Design review of a minibinder against an ECF sigma factor

The target was an RNA polymerase sigma-70 factor of the ECF subfamily from Micromonosporaceae, or possibly one domain of it. The site lay on its helices, where a hydrophobic patch was bordered by polar and charged side chains.

Target sequence: MPEQPATEAGTLRDSALDASFTGFFIRNHLDVETFLQRLEADRGMVEDVSQEAFIAIRAKWQDVQHYDDPRAYVMGAARNILRRHQARRGRTPTLFFDDLSMPEIAAPETPREAADRLAGWIQLLPPRMGEVMSLTHDGVPDRTIARLLGISHNTVREYKVEGRRKLLQLAQDDGFVVPAGRRRK

Starting design, a 92-residue minibinder: DDDDDEDDDLETRIFRAIYRMAKLAQQFPGEVSRELVEIIKRIVDYFNPGDIRNMRRLAAELAEAVEEVDPGESAELRRQIEKLRRLLDEAD

The two are predicted to dock like this:
């Protein structure tokens, strides 16, 4: 005889979802910076944009905590803020340090080095495609990407197909591709 | 380092210090990171209502906690903590 769930089903560790802004901030601010770094080489601007995004989200936390994907919302807000900063900068020359060191292929790559390399490749894509590929890399669903960027779901899919092709080619040109399907060995 | 932007309001400068402290604290290994981050979480809780007194008390607690960390490895974190304390004194 199957038993009905207990009447206290709503009391499972709901605090584990961490509805507080503080927990959300701690868990996500570095990931938001990593997302922005794929779209902007100026580390100071990336930090400033991320700070501005979290200040804005804190002001709206009563609403944002109930959205389907608060993390994706913050990434979208941060992207919009970034675009405003980039537009205000205009054609400012990167005189200080656009330091894209060409890595020598030697020791195993650290996670930070891999993230920097991906950011460099994404920055070479057309801007909207780069945004789609960066959001996809962070696990944002296609439908959410479409909403955040104001484009159709089909357009997101097209950008993903073409973006994946372009990133693969860039990686192959730099000698960093690991085949997904092993043919031997 | 004292690279504060003179054009930013005090609230923005305070949050910038908090943001940088959180970033730096998360780079320490395991138990050290958790202890420092826990105090920073409490500072963030008081930031939005602007509870300067509690933020000052917690910033002092954070300064004490970082004394148990190697001075060389925590130098930048210590600088940000002192910057936060100065900003909170200015806000009070």
């Amino acid at each position: 005889m199957p038993e009905q769930p207990a009447t206290e089903a709503g009391t499972l560790r709901d605090s584990a979802l961490d509805a507080s802004f503080t927990g959300f901030f701690i868990r996500n601010h570095l990931d938001v910076e990593t997302f922005l770094q794929r779209l902007e080489a100026d580390r100071g601007m990336v930090e400033d944009v991320s700070q501005e995004a979290f200040i804005a989200i804190r002001a709206k936390w009563q609403d944002v905590q109930h959205y389907d994907d608060p993390r994706a919302y913050v990434m979208g807000a941060a992207r919009n803020i970034l675009r405003r900063h980039q537009a205000r900068r205009g054609r400012t020359p990167t005189l200080f340090f656009d330091d894209l060191s060409m890595p020598e292929i030697a020791a195993p790559e650290t996670p930070r080095e891999a993230a920097d390399r991906l950011a460099g490749w994404i920055q070479l894509l057309p801007p909207r495609m780069g945004e789609v590929m960066s959001l996809t890399h962070d696990g944002v669903p296609d439908r959410t990407i479409a909403r955040l960027l104001g484009i159709s779901h089909n357009t997101v899919r097209e950008y993903k197909v073409e973006g994946r092709r372009k990133l693969l080619q860039l990686a192959q040109d730099d000698g960093f591709v690991v085949p997904a399907g092993r043919r031997r060995k | 380092d004292d690279d504060d932007d003179e054009d930013d309001d005090l609230e923005t400068r305070i949050f910038r210090a908090i943001y940088r402290m959180a970033k730096l604290a998360q780079q320490f290994p395991g138990e050290v990171s958790r202890e420092l981050v826990e105090i920073i979480k409490r500072i963030v809780d008081y930031f939005n209502p602007g509870d300067i007194r509690n933020m000052r008390r917690l910033a002092a607690e954070l300064a004490e906690a970082v004394e148990e960390v190697d001075p060389g490895e925590s130098a930048e974190l210590r600088r940000q903590i002192e910057k936060l304390r100065r900003l909170l004194d200015e806000a009070d």

All structures and binding effects described here were computed rather than measured.

In the starting model, the binder's first helix placed Phe15 against target Phe25, Phe54 and Ile55, while binder Tyr19, Arg20 and Lys23 faced an acidic edge formed by target Glu33 and Glu47. The second helix ran past target Ile26, Thr22 and Phe21 toward target Arg58.

The first step combined p.Gln26Phe, p.Asn48Tyr and p.Pro49Glu, and scored far below the starting design. Binder Gln26, on the first helix, had hydrogen-bonded to target His29 and the backbone of target Ile26. Binder Asn48, on the second, had rested against target Arg58, which the binder's loop residue Pro49 only grazed. The variant could not be placed reliably. Phenylalanine cannot make glutamine's hydrogen bonds, but any of the three mutations could have been responsible.

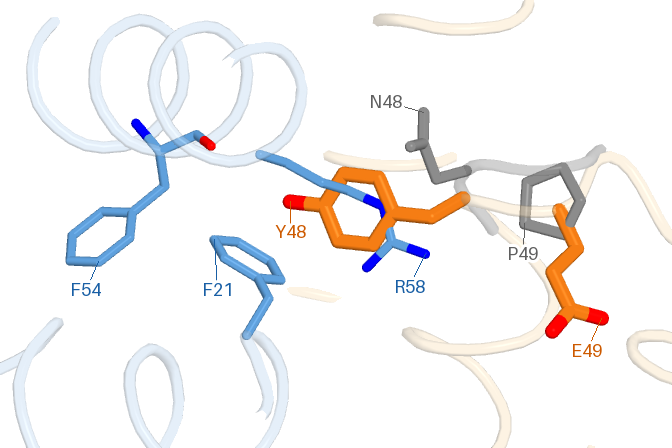
Binder p.Asn48Tyr and p.Pro49Glu laid onto the earlier pose near target Phe21, Phe54 and Arg58, with old side chains gray, new ones orange and target residues blue. Dashes in these pictures mark polar contacts in a single prediction; the description keeps to bonds found in a majority of the models.

With p.Phe47Glu, predicted affinity decreased sharply. Binder Phe47, on the second helix, had leaned on target Arg58. Glutamate might in principle pair with arginine, but no dependable binding arrangement emerged to support that pairing.

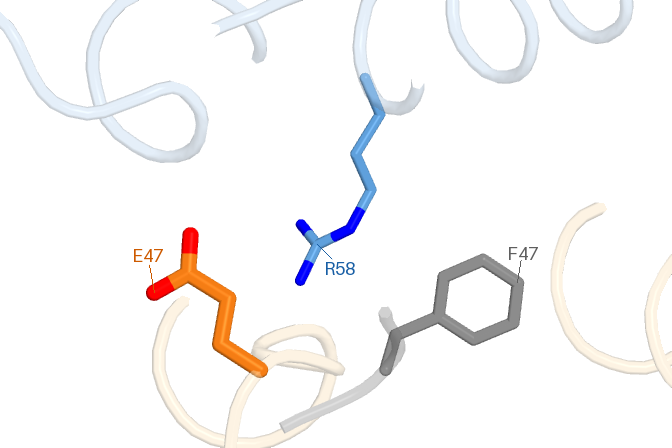
Binder p.Phe47Glu laid onto the earlier pose beside target Arg58.

At the same position, p.Phe47His scored far below the starting design. Histidine offered target Arg58 a smaller, more polar ring than phenylalanine, but the binder's placement became uncertain, leaving no new contacts to interpret.

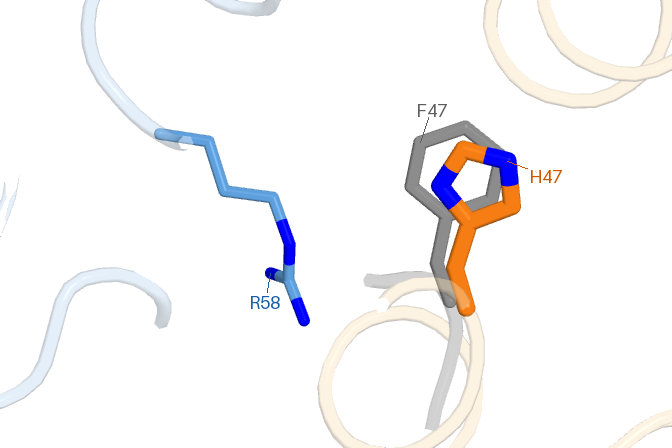
Binder p.Phe47His overlaid on the earlier pose, with target Arg58.

The mutation p.Tyr19Asn brought a large decrease in predicted affinity. From the first helix, binder Tyr19 had touched target Phe25, His29, Glu47 and Gln51 and hydrogen-bonded to target Glu33 and Ser50. Asparagine was probably too short to span that space, and the variant had no convincing bound position.

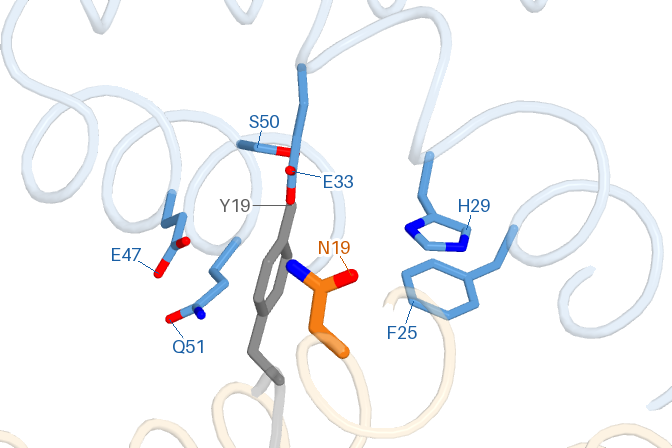
Binder p.Tyr19Asn among target Phe25, His29, Glu33, Glu47, Ser50 and Gln51.

Next came p.Val37Glu, which scored far below the starting design. Binder Val37, on the second helix, had made a hydrophobic contact with target Ile26. A carboxylate would plausibly be a poor neighbor for isoleucine, though the new complex was too uncertain to confirm this.

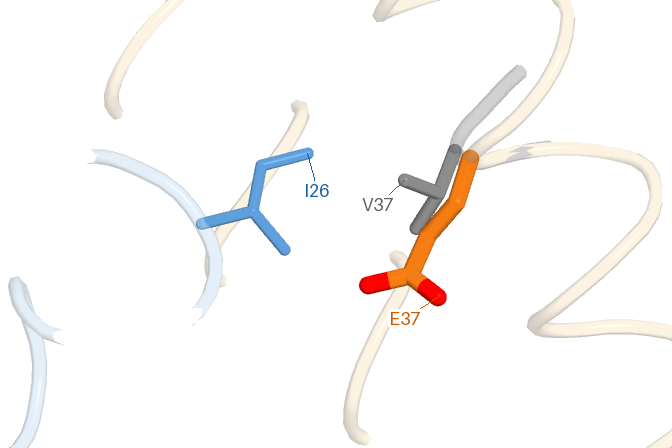
Binder p.Val37Glu next to target Ile26.

When p.Arg16Met, p.Asn48Ser and p.Pro49Ile were made together, predicted affinity decreased steeply. Binder Arg16, on the first helix, had lain against target Gln51, while binder Asn48 and, marginally, Pro49 had met target Arg58. The step removed a charge, shortened a side chain and replaced a rigid loop residue. It yielded no reliable pose, and those effects could not be separated.

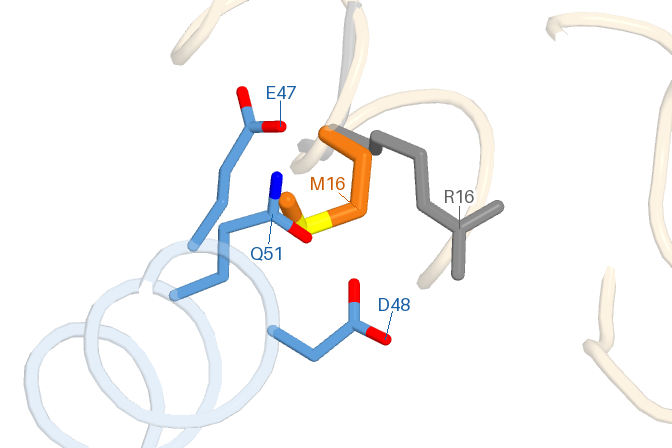
Binder p.Arg16Met laid onto the earlier pose near target Glu47, Asp48 and Gln51.

The p.Phe47Trp variant scored far below the starting design, still the best design so far. Tryptophan often stacks well on arginine, yet putting it in place of the phenylalanine beside target Arg58 left the binding geometry unresolved. Acidic, smaller and larger replacements had all fared poorly in this background, for reasons the contacts did not reveal.

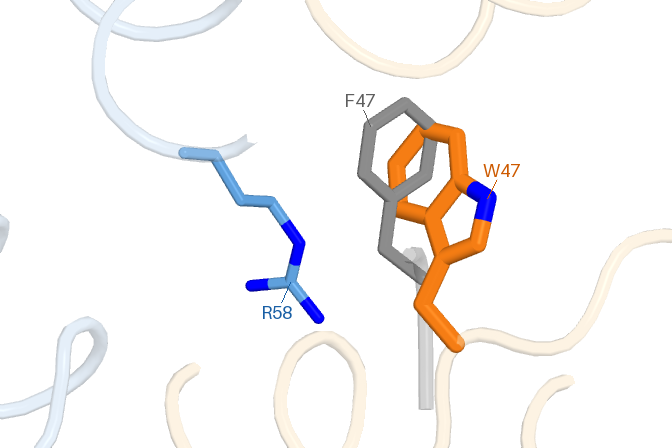
Binder p.Phe47Trp laid onto the earlier pose beside target Arg58.

A step combining p.Lys41Ala, p.Val44Leu and p.Asp45Gln on the second helix increased predicted affinity. Binder Lys41 had lain across target Thr22 and Ile26, whereas alanine only brushed Thr22. Binder Leu44 kept valine's contacts with target Thr22 and Phe25, though not Phe21. Binder Gln45 rested on target Ala19 and Thr22, giving up aspartate's hydrogen bond to Thr22 and a backbone hydrogen bond with target Arg58.

Nearby, binder Asn48 gained hydrogen bonds to target Asp18 and Arg58. Removing a negative charge may have eased the approach to Asp18, but no mutation was tested alone. All three were carried forward.

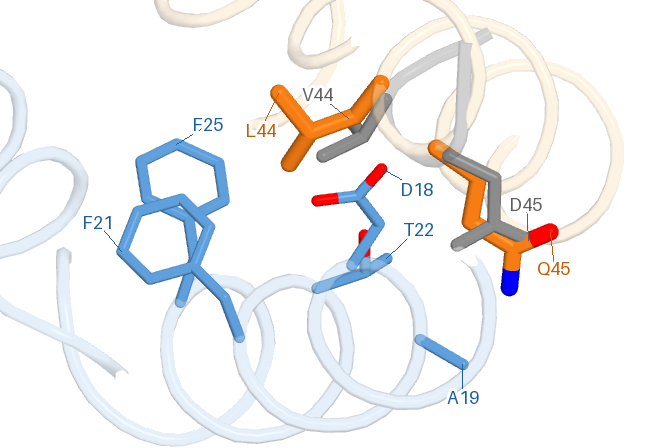
Binder p.Val44Leu and p.Asp45Gln near target Asp18, Ala19, Phe21, Thr22 and Phe25, with the old binder laid onto the new pose.

The mutation p.Asp1Ser scored above the best design so far and was kept. Neither residue at the binder's N-terminus made steady contact with the target. Binder Phe15 gained a contact with target Phe21, and binder Gln45 lost its contact with target Ala19, but these indirect shifts did not clearly explain the gain.

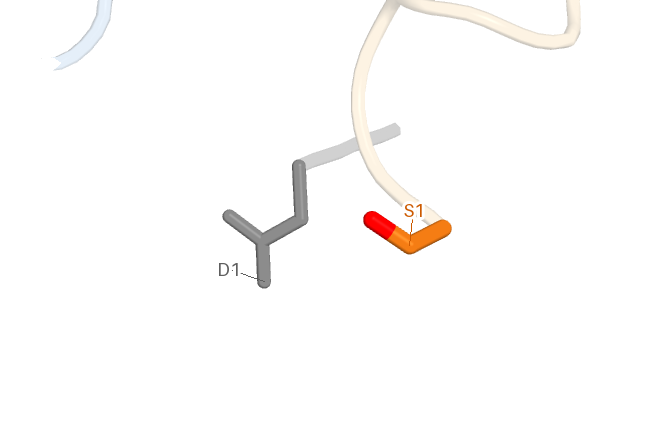
Binder p.Asp1Ser, with the old binder laid onto the new pose and no target residue near enough to draw.

Together, p.Arg20Val, p.Ala22Val and p.Lys23Glu on the first helix greatly decreased predicted affinity. Binder Arg20 had formed a salt bridge with target Glu47, and binder Lys23 with target Glu33 and Glu47. Now binder Val20 scarcely reached target Gln51, and binder Glu23 lay on target His29, close to the like charge of Glu33. Binder Val22 extended alanine's contact with target Phe25 to Ile26 and His29, while binder Gln26 lost touch with target Leu30. Lost charge pairing was a likely cause, although it was not isolated.

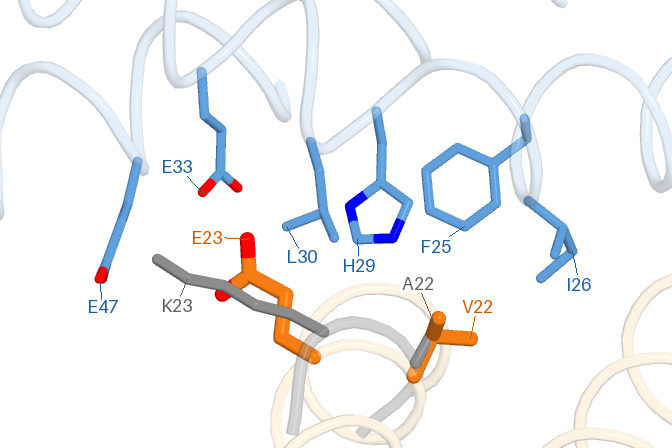
Binder p.Lys23Glu and p.Ala22Val with target Phe25, Ile26, His29, Leu30, Glu33 and Glu47.

On its own, p.Ala22Pro scored far below the best design so far. Binder Ala22 had sat against target Phe25, whereas proline only skimmed Phe25 and His29. Binder Tyr19 lost its packing against target His29, binder Gln26 its hydrogen bond to that histidine, and binder Lys23 its packing against target Glu33. Proline lacks the backbone hydrogen-bond donor a helix uses, so it probably distorted this stretch.

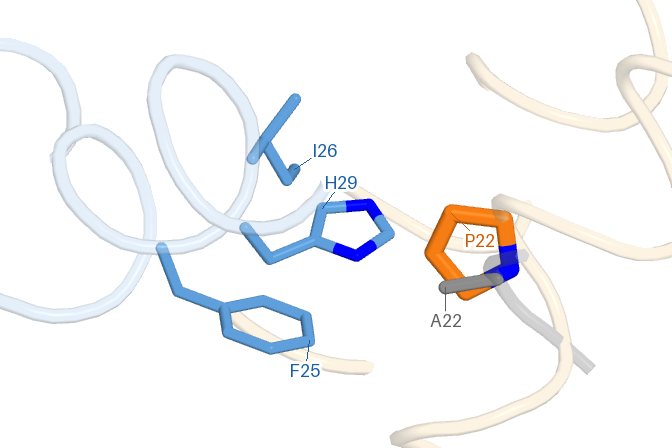
Binder p.Ala22Pro facing target Phe25, Ile26 and His29.

The next step introduced p.Tyr19Arg, p.Lys23Arg and p.Gln26Arg, and predicted affinity decreased markedly. In the binder, Tyr19 had hydrogen-bonded to target Glu33 and Ser50, Lys23 had paired with target Glu33 and Glu47, and Gln26 had engaged target His29 and Leu30. No trustworthy complex was obtained. Extra positive charge near the acidic edge apparently could not replace the fit of the original side chains.

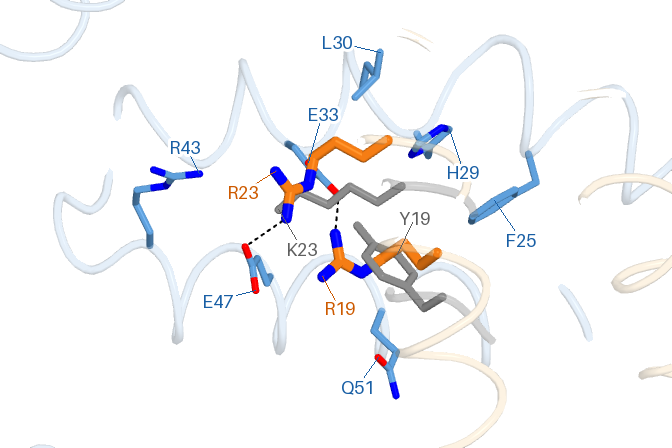
Binder p.Tyr19Arg and p.Lys23Arg with target Phe25, His29, Leu30, Glu33, Arg43, Glu47 and Gln51.

With p.Arg16Lys, predicted affinity increased, and the mutation was retained. Binder Arg16 had by then both touched and hydrogen-bonded to target Gln51, and lysine kept only the packing. Neighboring binder Phe15 gained a contact with target Arg58. The slimmer side chain may have let the helix settle while preserving its charge.

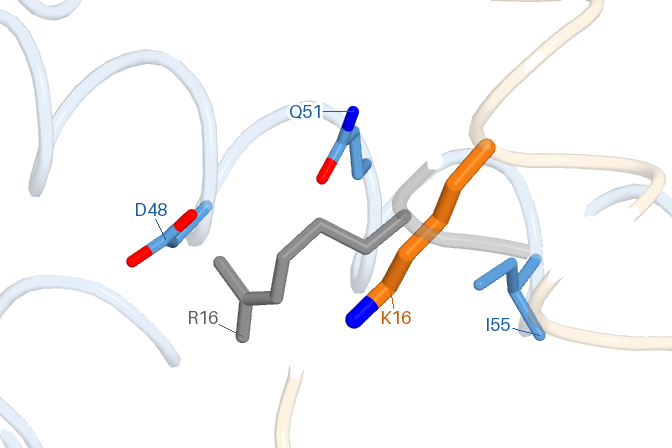
Binder p.Arg16Lys near target Asp48, Gln51 and Ile55.

Tried again in this background, p.Phe47His scored about level with the best design so far and was not adopted. Histidine kept the packing against target Arg58 and added a hydrogen bond to it, while binder Phe15 lost its contact and binder Asn48 its hydrogen bond with that arginine. These changes may have canceled out. The contrast with the earlier large loss suggested that tolerance here depended on the rest of the binder.

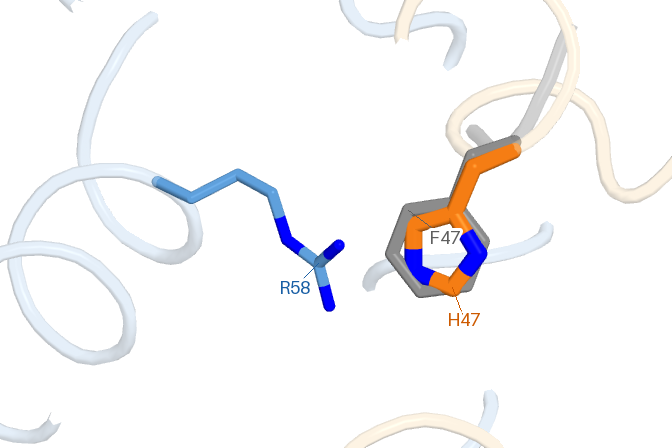
Binder p.Phe47His beside target Arg58, with the old binder laid onto the new pose.

After p.Tyr19Val, predicted affinity decreased severely. Valine had neither the ring that had met target Phe25 and His29 nor the hydroxyl to reach target Glu33 and Ser50, and the binder could not be positioned with confidence. With both a short polar and a short hydrophobic replacement faring poorly, tyrosine's reach and dual character appeared important.

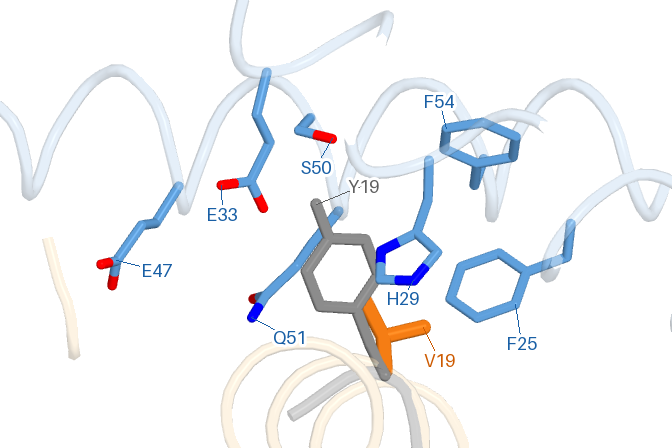
Binder p.Tyr19Val among target Phe25, His29, Glu33, Glu47, Ser50, Gln51 and Phe54.

The mutation p.Lys23Tyr scored below the best design so far. Tyrosine preserved lysine's packing against target Leu30 and Glu33 but lost the salt bridges to target Glu33 and Glu47. This single change suggested that the positive charge contributed something that packing alone did not.

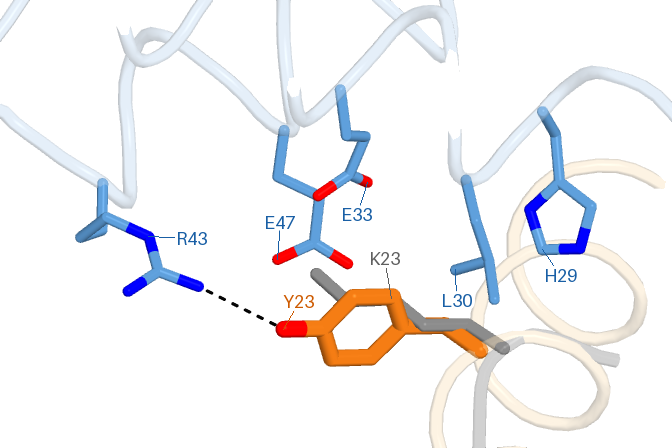
Binder p.Lys23Tyr with target His29, Leu30, Glu33, Arg43 and Glu47.

With p.Asn48Met, predicted affinity was essentially unchanged, so asparagine stayed. Binder Asn48 had made a backbone hydrogen bond with target Asp18 and a hydrogen bond to target Arg58. Methionine instead lay against target Phe21 and Arg58, and binder Phe15 lost its contact with that arginine. Nonpolar packing seemed to compensate for the lost polar contacts.

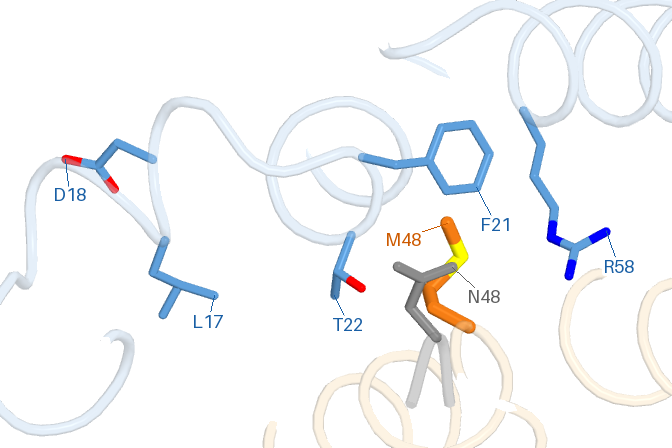
Binder p.Asn48Met near target Leu17, Asp18, Phe21, Thr22 and Arg58.

The best design overall carried p.Asp1Ser, p.Arg16Lys, p.Lys41Ala, p.Val44Leu and p.Asp45Gln. It scored far above the starting design, and its interface was predicted with confidence.

Final sequence: SDDDDEDDDLETRIFKAIYRMAKLAQQFPGEVSRELVEIIARILQYFNPGDIRNMRRLAAELAEAVEEVDPGESAELRRQIEKLRRLLDEAD

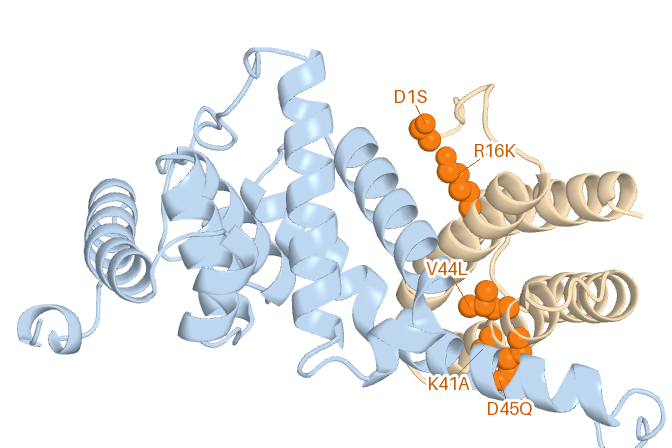
The whole final complex, with the target pale blue, the binder pale orange and side chains that differ from the start as orange spheres.

The predictions favored a first helix carrying two aromatic residues. Binder Tyr19 joined packing on target Phe25 with hydrogen bonds to target Glu33 and Ser50, and binder Phe15, which was never varied, covered target Phe21, Phe25, Phe54 and Ile55. Around them, the favored binder had lysine at 16, alanine at 22, glutamine at 26 for target His29, and positive side chains at 20 and 23 for the acidic edge, with the evidence clearer at 23.

On the second helix, the predictions favored hydrophobic Val37 against target Ile26, and binder Ala41, Leu44 and Gln45 as a set. Beside target Arg58, phenylalanine was the dependable choice at binder position 47, with histidine tolerated only in the later background, while position 48 accepted asparagine or methionine. They disfavored short side chains at binder position 19, proline at 22, loss of the positive charge at 23 and, at least in the starting background, glutamate at 37 and glutamate or tryptophan at 47.